Side-chain replacements in an antibody Fv designed against a Bacillaceae DUF2004 domain-containing protein

Target sequence (residues cited without a prefix): MEEFVEWFVHMMKSKFGVEVQPERIGSESTELYHDEIDEALIPPNHLEKLPDPLLFQTLIYIDEEENEWIAGIVINEFSKEWLYIVWLKNGEAVSYSFLD

Starting Fv (heavy chain H: and light chain L:, each numbered sequentially): VH: QVQLVESGGGVVRPGRSLRLSCAASGFLFIHADMNWVRQAPGKGLEWVAYIKANGGDKYYRDSVKGRFTISRDDSKNTLYLQMNSLRTEDTAVYYCARNPSPEYFLKIKYNSLEVWGLGTTVTVSS VL: DIVMTQSPLSLSVTPGEPASISCRSSQSLLDSNGYNLLDWYLQKPGHSPQLLIYLASRRYSGVPDRFSGSGSGTEYTLKISRVEAEDVGVYYCMQSIELPPTFGQGTKLEIK

Computed backbone of the complex, before any changes:
């Protein structure tokens, strides 16, 4: 939990130039099956490289201009390594990263 | 830890009022759709009311419409149920419950009751 | 309102043996996208309910794989492959295809 929040604060500043208040960040873990995923947000050619179901850590923040920022982190259930990151702004994907 | 804790239950006479509270922690309450569900003694589960995130739309079962009001205070991470004109058939354990949060990546929405509170008991008797 | 009917209403099972619970709805629970909007919940004695199965057949996070759900349209089944002592309680199905969401009357599972 603390590790994800610290990462999110850093990335919001470095990647998007947005200062966030850590106490206002929402964070939650879920499992999502590939066939439940909105393909407009995570393309099928990305999903095929990832586990099914996905173990997602989701971080959510609403900035002062009412923009909604979401980071989705796909985590290996056993090793706890981060496999993939998707960023949404106002419900649309703005960045994807595979992590080895 | 995701947690919901109800309070405000008690014993009251018919016609009186009670206000239930549900304190939420461990998740981003403002983004969560919330429900009240009740269970009469020795009986099954009965959905009561629903409020969408961001102070959205409210829905009620017919038998409580006009008497109960669901509300939320996002600054306090608290869900409420104002129960007016109470009747003996309202006697139950009342649970708050949360719908799934990660709908942002889903192509469909589903309204499962993922997280439940501990319950608070309301007894309406003469 | 959609009526949800469970059978049996009570079930007594020897530990290690399978159990099966049926749920029938008065209307189809199949949505326009092809998903069956049927949940299963377990309420253990003295506890609040907990989600077991969603979308008729999907196990919620942390639910043991001995629980499985199946069915479509108006008929649904929850199966427990090998009943354990911790599985004791009342099982409810619930539809969420329309408001108000409605529950079955419950199936009490006991250990013989």
């Amino acid at each position: 939990m603390e590790e994800f929040v610290e990462w999110f604060v850093h990335m919001m500043k470095s990647k998007f130039g947005v200062e966030v208040q850590p106490e206002r960040i929402g964070s939650e873990s879920t499992e999502l099956y590939h066939d439940e995923i909105d393909e407009a947000l995570i393309p099928p050619n990305h999903l095929e490289k990832l586990p099914d179901p996905l173990l997602f850590q989701t971080l959510i923040y609403i900035d002062e201009e009412e923009n909604e920022w979401i980071a989705g982190i796909v985590i290996n259930e056993f090793s706890k390594e981060w496999l993939y990151i998707v960023w949404l702004k106002n419900g649309e994907a703005v960045s994807y990263s595979f992590l080895d | 830890q995701v947690q919901l804790v109800e309070s405000g239950g008690g014993v009251v006479r018919p016609g009186r009022s009670l206000r239930l509270s549900c304190a939420a922690s461990g998740f981003l309450f403002i983004h969560a759709d919330m429900n009240w569900v009740r269970q009469a003694p020795g009986k099954g589960l009965e959905w009561v009311a629903y409020i969408k995130a961001n102070g959205g739309d409210k829905y009620y079962r017919d038998s409580v419409k006009g008497r109960f009001t669901i509300s939320r205070d996002d600054s306090k991470n608290t869900l409420y149920l104002q129960m007016n004109s109470l009747r003996t058939e309202d006697t139950a354990v009342y649970y708050c419950a949360r719908n799934p949060s990660p709908e942002y990546f889903l192509k469909i929405k589903y309204n499962s009751l993922e997280v439940w509170g501990l319950g608070t008991t309301v007894t309406v008797s003469s | 309102d959609i009526v949800m009917t469970q059978s049996p209403l009570s079930l007594s099972v020897t530990p290690g043996e399978p159990a099966s619970i049926s749920c029938r709805s008065s209307q189809s629970l199949l949505d326009s996208n092809g998903y069956n909007l049927l949940d299963w919940y377990l309420q253990k004695p003295g506890h609040s309910p907990q989600l077991l199965i969603y979308l008729a057949s999907r196990r919620y996070s942390g639910v043991p794989d001995r629980f499985s759900g199946s069915g479509s349209g108006t008929e649904y089944t929850l199966k427990i492959s090998r009943v354990e002592a911790e599985d004791v309680g009342v099982y409810y199905c619930m539809q969420s295809i329309e408001l108000p969401p409605t529950f079955g009357q419950g199936t009490k599972l006991e250990i013989k």

All structures and outcomes below were computed predictions, not laboratory results.

1. H:H31L (CDR-H1) with H:K107L (CDR-H3) was predicted to be a large setback relative to the parent, meaning the best design so far. H:H31 had rested against I60, I62 and E68, while H:K107 had lain along E36, I37 and D38 and hydrogen-bonded to the backbones of D35 and E36. The candidate could not be placed reliably on the target, so neither replacement could be singled out.

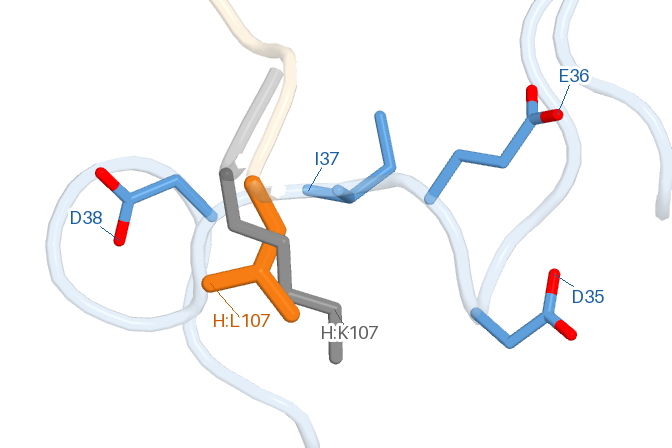
H:K107L beside D35, E36, I37 and D38, with the old side chain gray, the new one orange and target residues blue. Throughout, dashed lines are the polar contacts of just the one model drawn; some don't hold up in repeat predictions, and the text doesn't count them.

2. The framework replacement L:Y54T was compared with the parent, and its predicted binding was worse. The tyrosine had only grazed E31, Y33 and E36, and threonine made no lasting contact. The H:R98 salt bridge to E28 and the H:L28 contact with I60 also disappeared, suggesting that the ring helped orient the whole Fv.

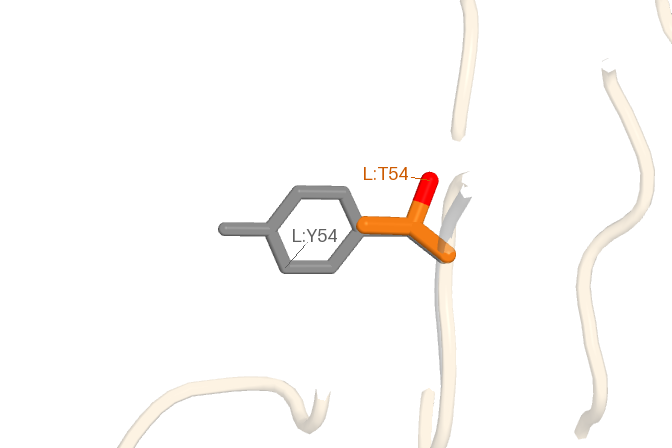
L:Y54T, with the old binder superimposed on the new pose and no target residue near enough to draw.

3. The candidate carrying H:R98H and H:F105M, both in CDR-H3, was modelled to engage the target less strongly than the parent. Histidine lost the salt bridge to E28. H:F105 had filled a hydrophobic pocket formed by I42, F56, I70, G72, V86 and L88, whereas methionine kept the backbone hydrogen bond to D38 but packed against only L41 and F56. Either loss could have been responsible.

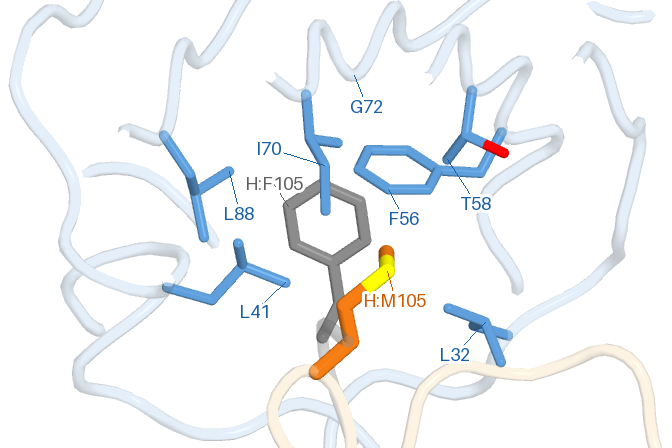
H:F105M among L32, L41, F56, T58, I70, G72 and L88.

4. With H:E103D (CDR-H3) and L:R58H (CDR-L2), predicted binding was enhanced. Neither residue at H:103 touched the target consistently. L:H58 stayed against Y33 and E36, exchanging the arginine's salt bridges to D35 and E36 for a hydrogen bond to D35. H:Y110 gained a hydrogen bond to E36, L:Y54 settled against E36 and L:R59 formed a backbone hydrogen bond with Y33, although H:K107 released D35. The compact histidine may have let its neighbours approach, but its effect was not isolated. This candidate became the parent.

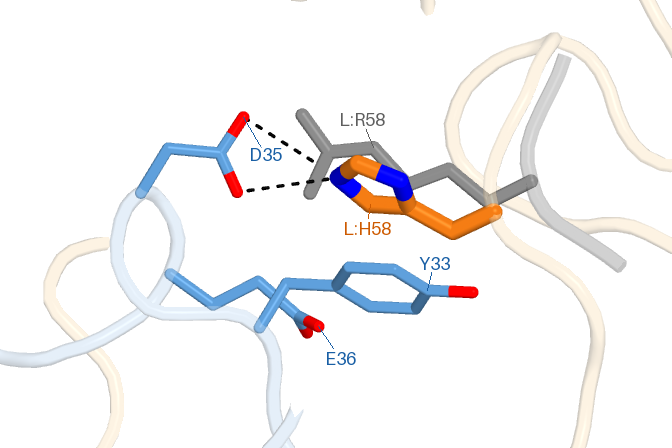
L:R58H beside Y33, D35 and E36.

5. The computed verdict on H:P100Q, in CDR-H3, was beneficial. Proline had made no persistent contact, and glutamine only brushed E36, but H:D103 gained a hydrogen bond to T30. Removing the proline's backbone constraint may have allowed the loop to sit more favorably. The replacement was carried forward.

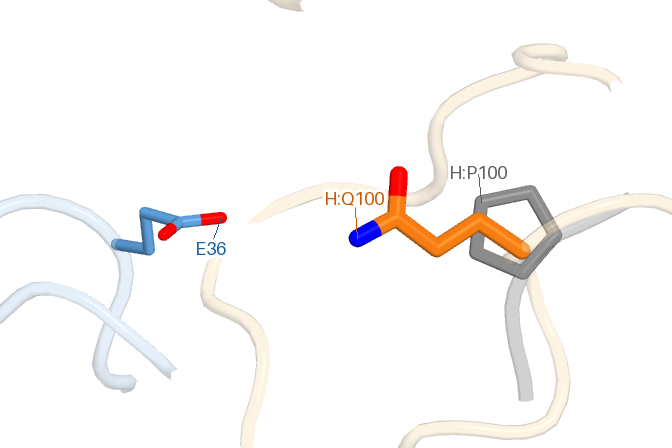
H:P100Q beside E36.

6. L:Y35F, in CDR-L1, left predicted affinity about unchanged. Without the hydroxyl, the hydrogen bond to the D35 backbone gave way to simple packing against that residue. H:K107 regained its own bond to that backbone and H:L106 met L32, possibly compensating. The parent was retained.

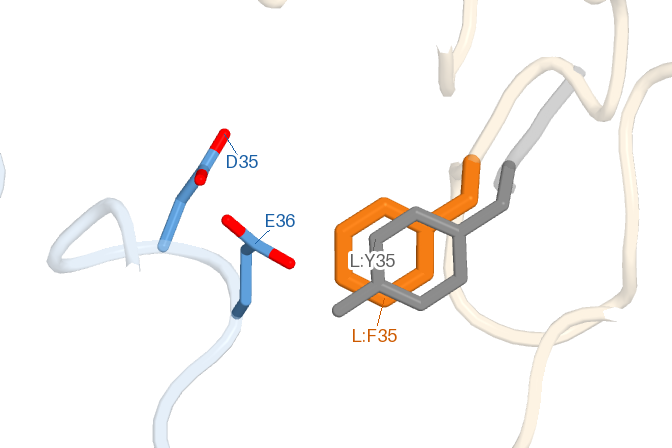
L:Y35F beside D35 and E36.

7. H:Y104F, in CDR-H3, was predicted to make little difference. Both rings lay against T58, I60 and I70, suggesting that this largely nonpolar patch had little use for the hydroxyl. The candidate was not adopted.

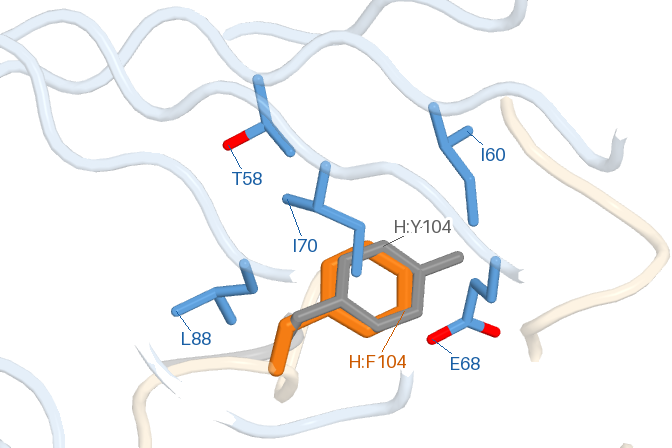
H:Y104F among T58, I60, E68, I70 and L88.

8. When the CDR-H3 pair H:F105V and H:Y110D was assessed against the parent, its modelled binding was worse. Valine preserved the backbone bond to D38 but reached only I42 and F56 in the pocket. Aspartate lost the tyrosine's packing and hydrogen bond with E36, and H:D103 parted from T30. An underfilled pocket and a loosened hold on E36 were both plausible causes.

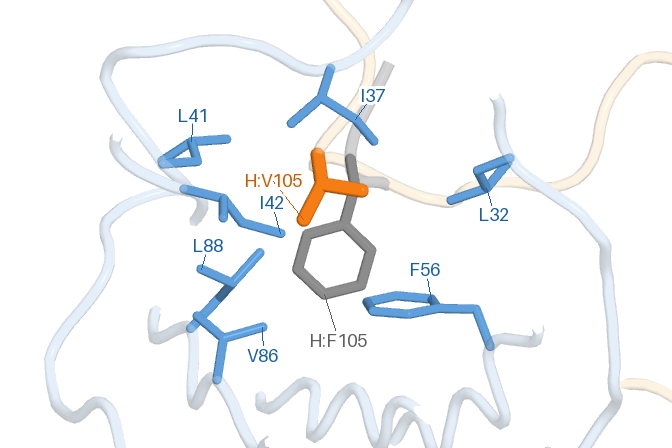
H:F105V among L32, I37, L41, I42, F56, V86 and L88.

9. The candidate with H:H31M and L:H58W was expected to engage the target far less strongly than the parent. Methionine extended the contact at I60 to Y61 and I62. Tryptophan, however, lost the histidine's contacts with Y33 and D35 and scarcely reached E36, and the H:R98 salt bridge to E28 broke. The bulky indole may have fitted poorly, although a cost from methionine could not be excluded.

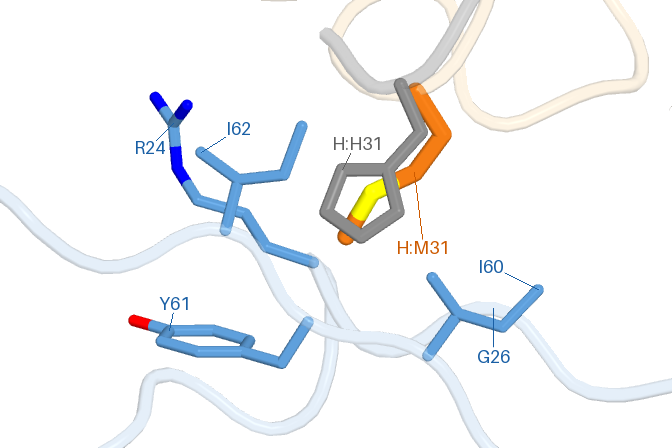
H:H31M near R24, G26, I60, Y61 and I62, with the old binder superimposed on the new pose.

10. With H:F27I (CDR-H1) and H:F105L, predicted binding was greatly diminished. Both residues at H:27 merely skimmed E28. H:L105 kept the D38 backbone bond and touched L32, L41, F56 and T58, but no longer I42, I70, G72, V86 or L88. H:D103 lost T30 and L32, while H:L28 gained S27 and E28. Leucine, though hydrophobic, apparently could not fill the pocket as the ring had; its share of the decline was not separable.

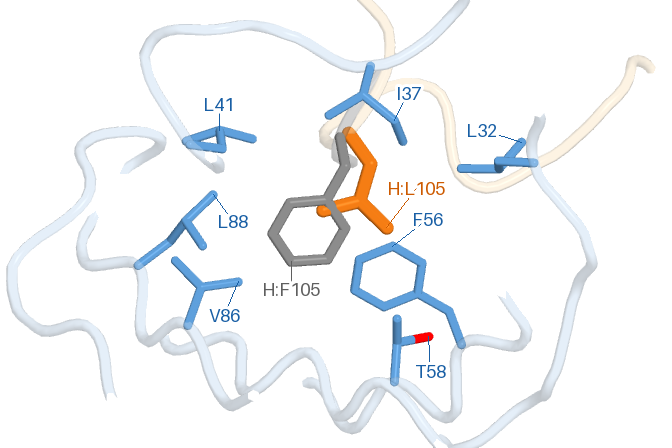
H:F105L among L32, I37, L41, F56, T58, V86 and L88.

11. H:A32S (CDR-H1) combined with H:Y104F was computed to be beneficial. Neither alanine nor serine held a target contact, and H:F104 covered T58, I60 and I70 as tyrosine had. The only gain was packing of H:L106 against L32. Because H:Y104F alone had been neutral on the same parent, the benefit probably depended on the serine or on the pairing, although the contacts offered no clear mechanism. Both replacements entered the parent.

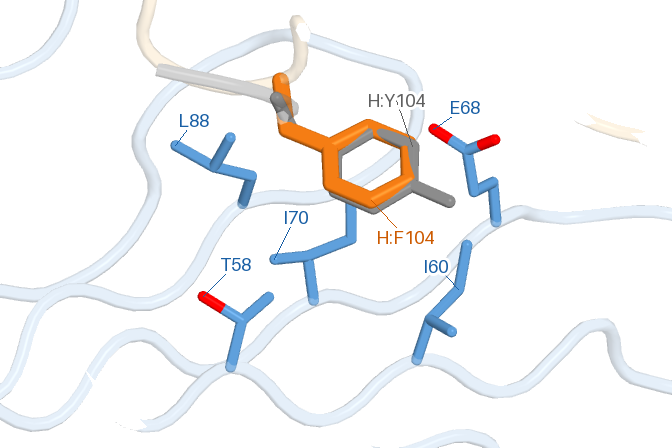
H:Y104F with T58, I60, E68, I70 and L88.

12. H:F104Y with L:H58N sharply lowered predicted affinity. The restored tyrosine kept I60 and I70 and traded T58 for E68. Asparagine lost Y33 and D35 and stayed only marginally near E36. Nearby, L:Y54 came away from Y33, L:L55 from E36 and L:S61 from E31. Given the earlier tolerance of either ring at H:104, this loosening of the light chain seemed the likelier cause.

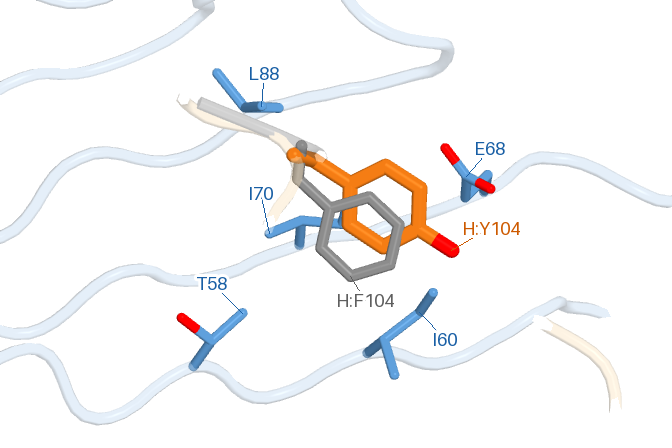
H:F104Y among T58, I60, E68, I70 and L88.

13. H:N54K (CDR-H2) with L:Y35F was predicted to be roughly neutral. Lysine formed a salt bridge to E68 where asparagine had made no regular contact. L:F35 again exchanged a hydrogen bond for packing at D35, while H:K107 picked up I37 and the D35 backbone. The new charge pair may have added little because of the cost of shedding water. The parent was kept.

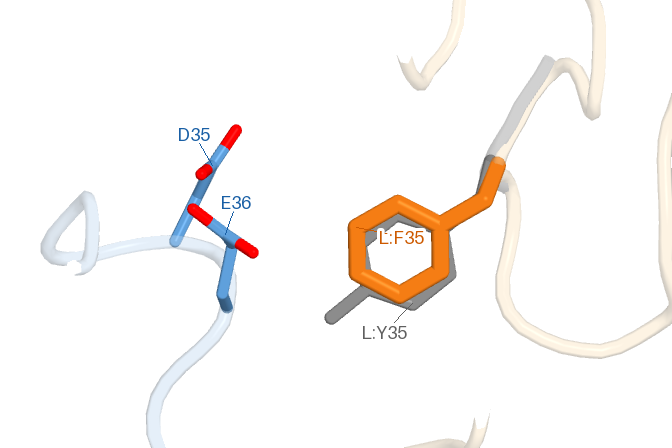
L:Y35F with D35 and E36.

14. L:Y35F alone was compared with this same parent, and its computed binding was about equivalent. The hydrogen bond to the D35 backbone was reduced to a glancing contact, and H:K107 gained packing against I37. The hydroxyl again appeared dispensable, which implied that H:N54K had contributed little to candidate 13. The replacement was not retained.

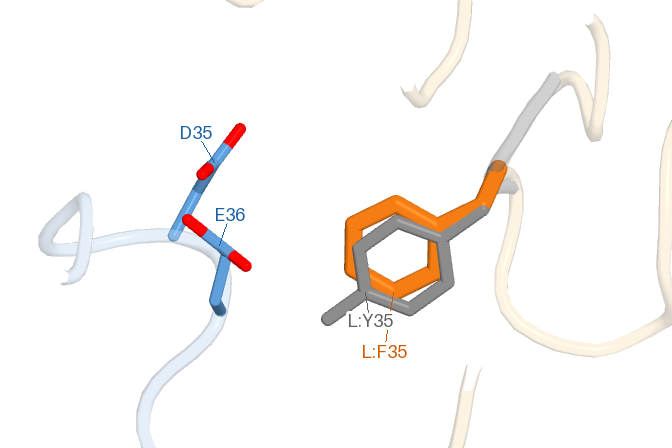
L:Y35F next to D35 and E36.

15. The candidate bearing L:Y35R and L:H58N was predicted to engage the target far more weakly than the parent. Both original residues had hydrogen-bonded to D35, and L:H58 had also leaned on Y33 and E36. No dependable model of the complex emerged, so new contacts could not be assessed. The shared L:H58N suggested a common cause with candidate 12, without clearing the arginine.

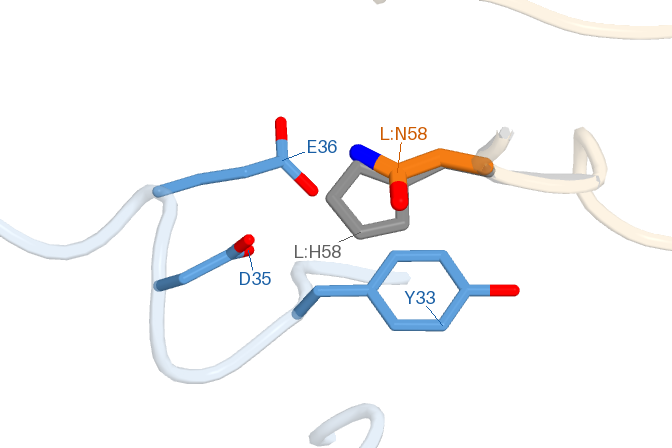
L:H58N beside Y33, D35 and E36, with the candidate superimposed on the parent's pose.

16. With H:P102Y (CDR-H3) and L:Y54H, modelled binding was greatly diminished. Proline had hardly touched E28, whereas tyrosine spread across G26, S27, E28, T58 and I60. L:H54 lost the packing against Y33 and the hydrogen bond to E36, keeping only a faint contact with the latter. Removing L:Y54 had also been unfavorable in candidate 2, but the larger residue at H:102 could have strained its loop as well.

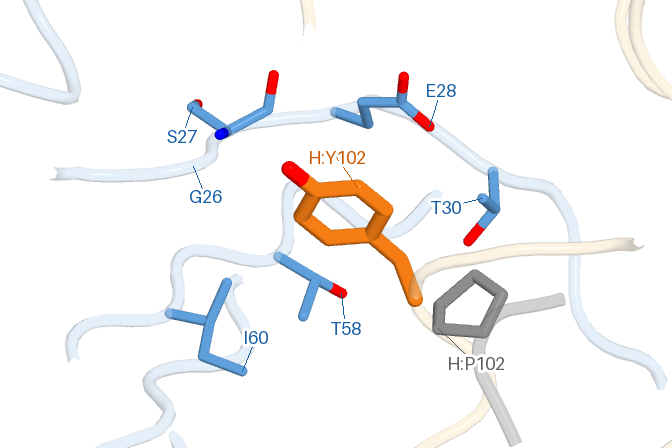
H:P102Y among G26, S27, E28, T30, T58 and I60.

Candidate 11 was the best design overall and was predicted to bind far better than the starting Fv. It carried H:A32S, H:P100Q, H:E103D, H:Y104F and L:R58H.

Final sequence: VH: QVQLVESGGGVVRPGRSLRLSCAASGFLFIHSDMNWVRQAPGKGLEWVAYIKANGGDKYYRDSVKGRFTISRDDSKNTLYLQMNSLRTEDTAVYYCARNQSPDFFLKIKYNSLEVWGLGTTVTVSS VL: DIVMTQSPLSLSVTPGEPASISCRSSQSLLDSNGYNLLDWYLQKPGHSPQLLIYLASHRYSGVPDRFSGSGSGTEYTLKISRVEAEDVGVYYCMQSIELPPTFGQGTKLEIK

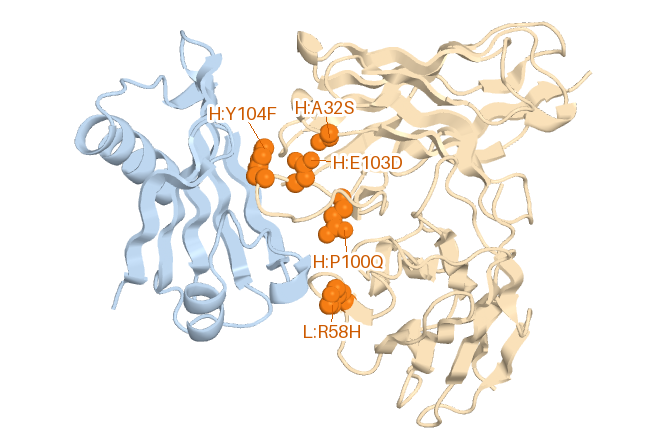
The final complex, with the target pale blue, the binder pale orange and side chains that differ from the start shown as orange spheres.

The predictions favored a binder that presented aromatic CDR-H3 side chains to the target's hydrophobic strands. H:F105 filled the pocket around F56, I70, V86 and L88, and either phenylalanine or tyrosine at H:104 covered I60 and I70. Backbone hydrogen bonds from H:F105 to D38 and from H:K107 to E36 secured the loop. Around it, H:L106 met L32, H:R98 paired with E28, and H:L28 and H:H31 flanked I60.

At Y33, D35 and E36, the predictions favored rings able both to pack and to hydrogen-bond, namely tyrosine at L:54 and histidine at L:58, supported by H:Y110. The L:Y35 hydroxyl and an added salt bridge to E68 appeared optional, whereas glutamine at H:100, and probably serine at H:32, helped with little or no direct contact.

The changes to avoid were aliphatic residues at H:105, smaller residues at L:54, tryptophan or asparagine at L:58, and leucine or methionine at H:31. Of these, only L:Y54T was examined alone, so the other cautions rested on paired replacements.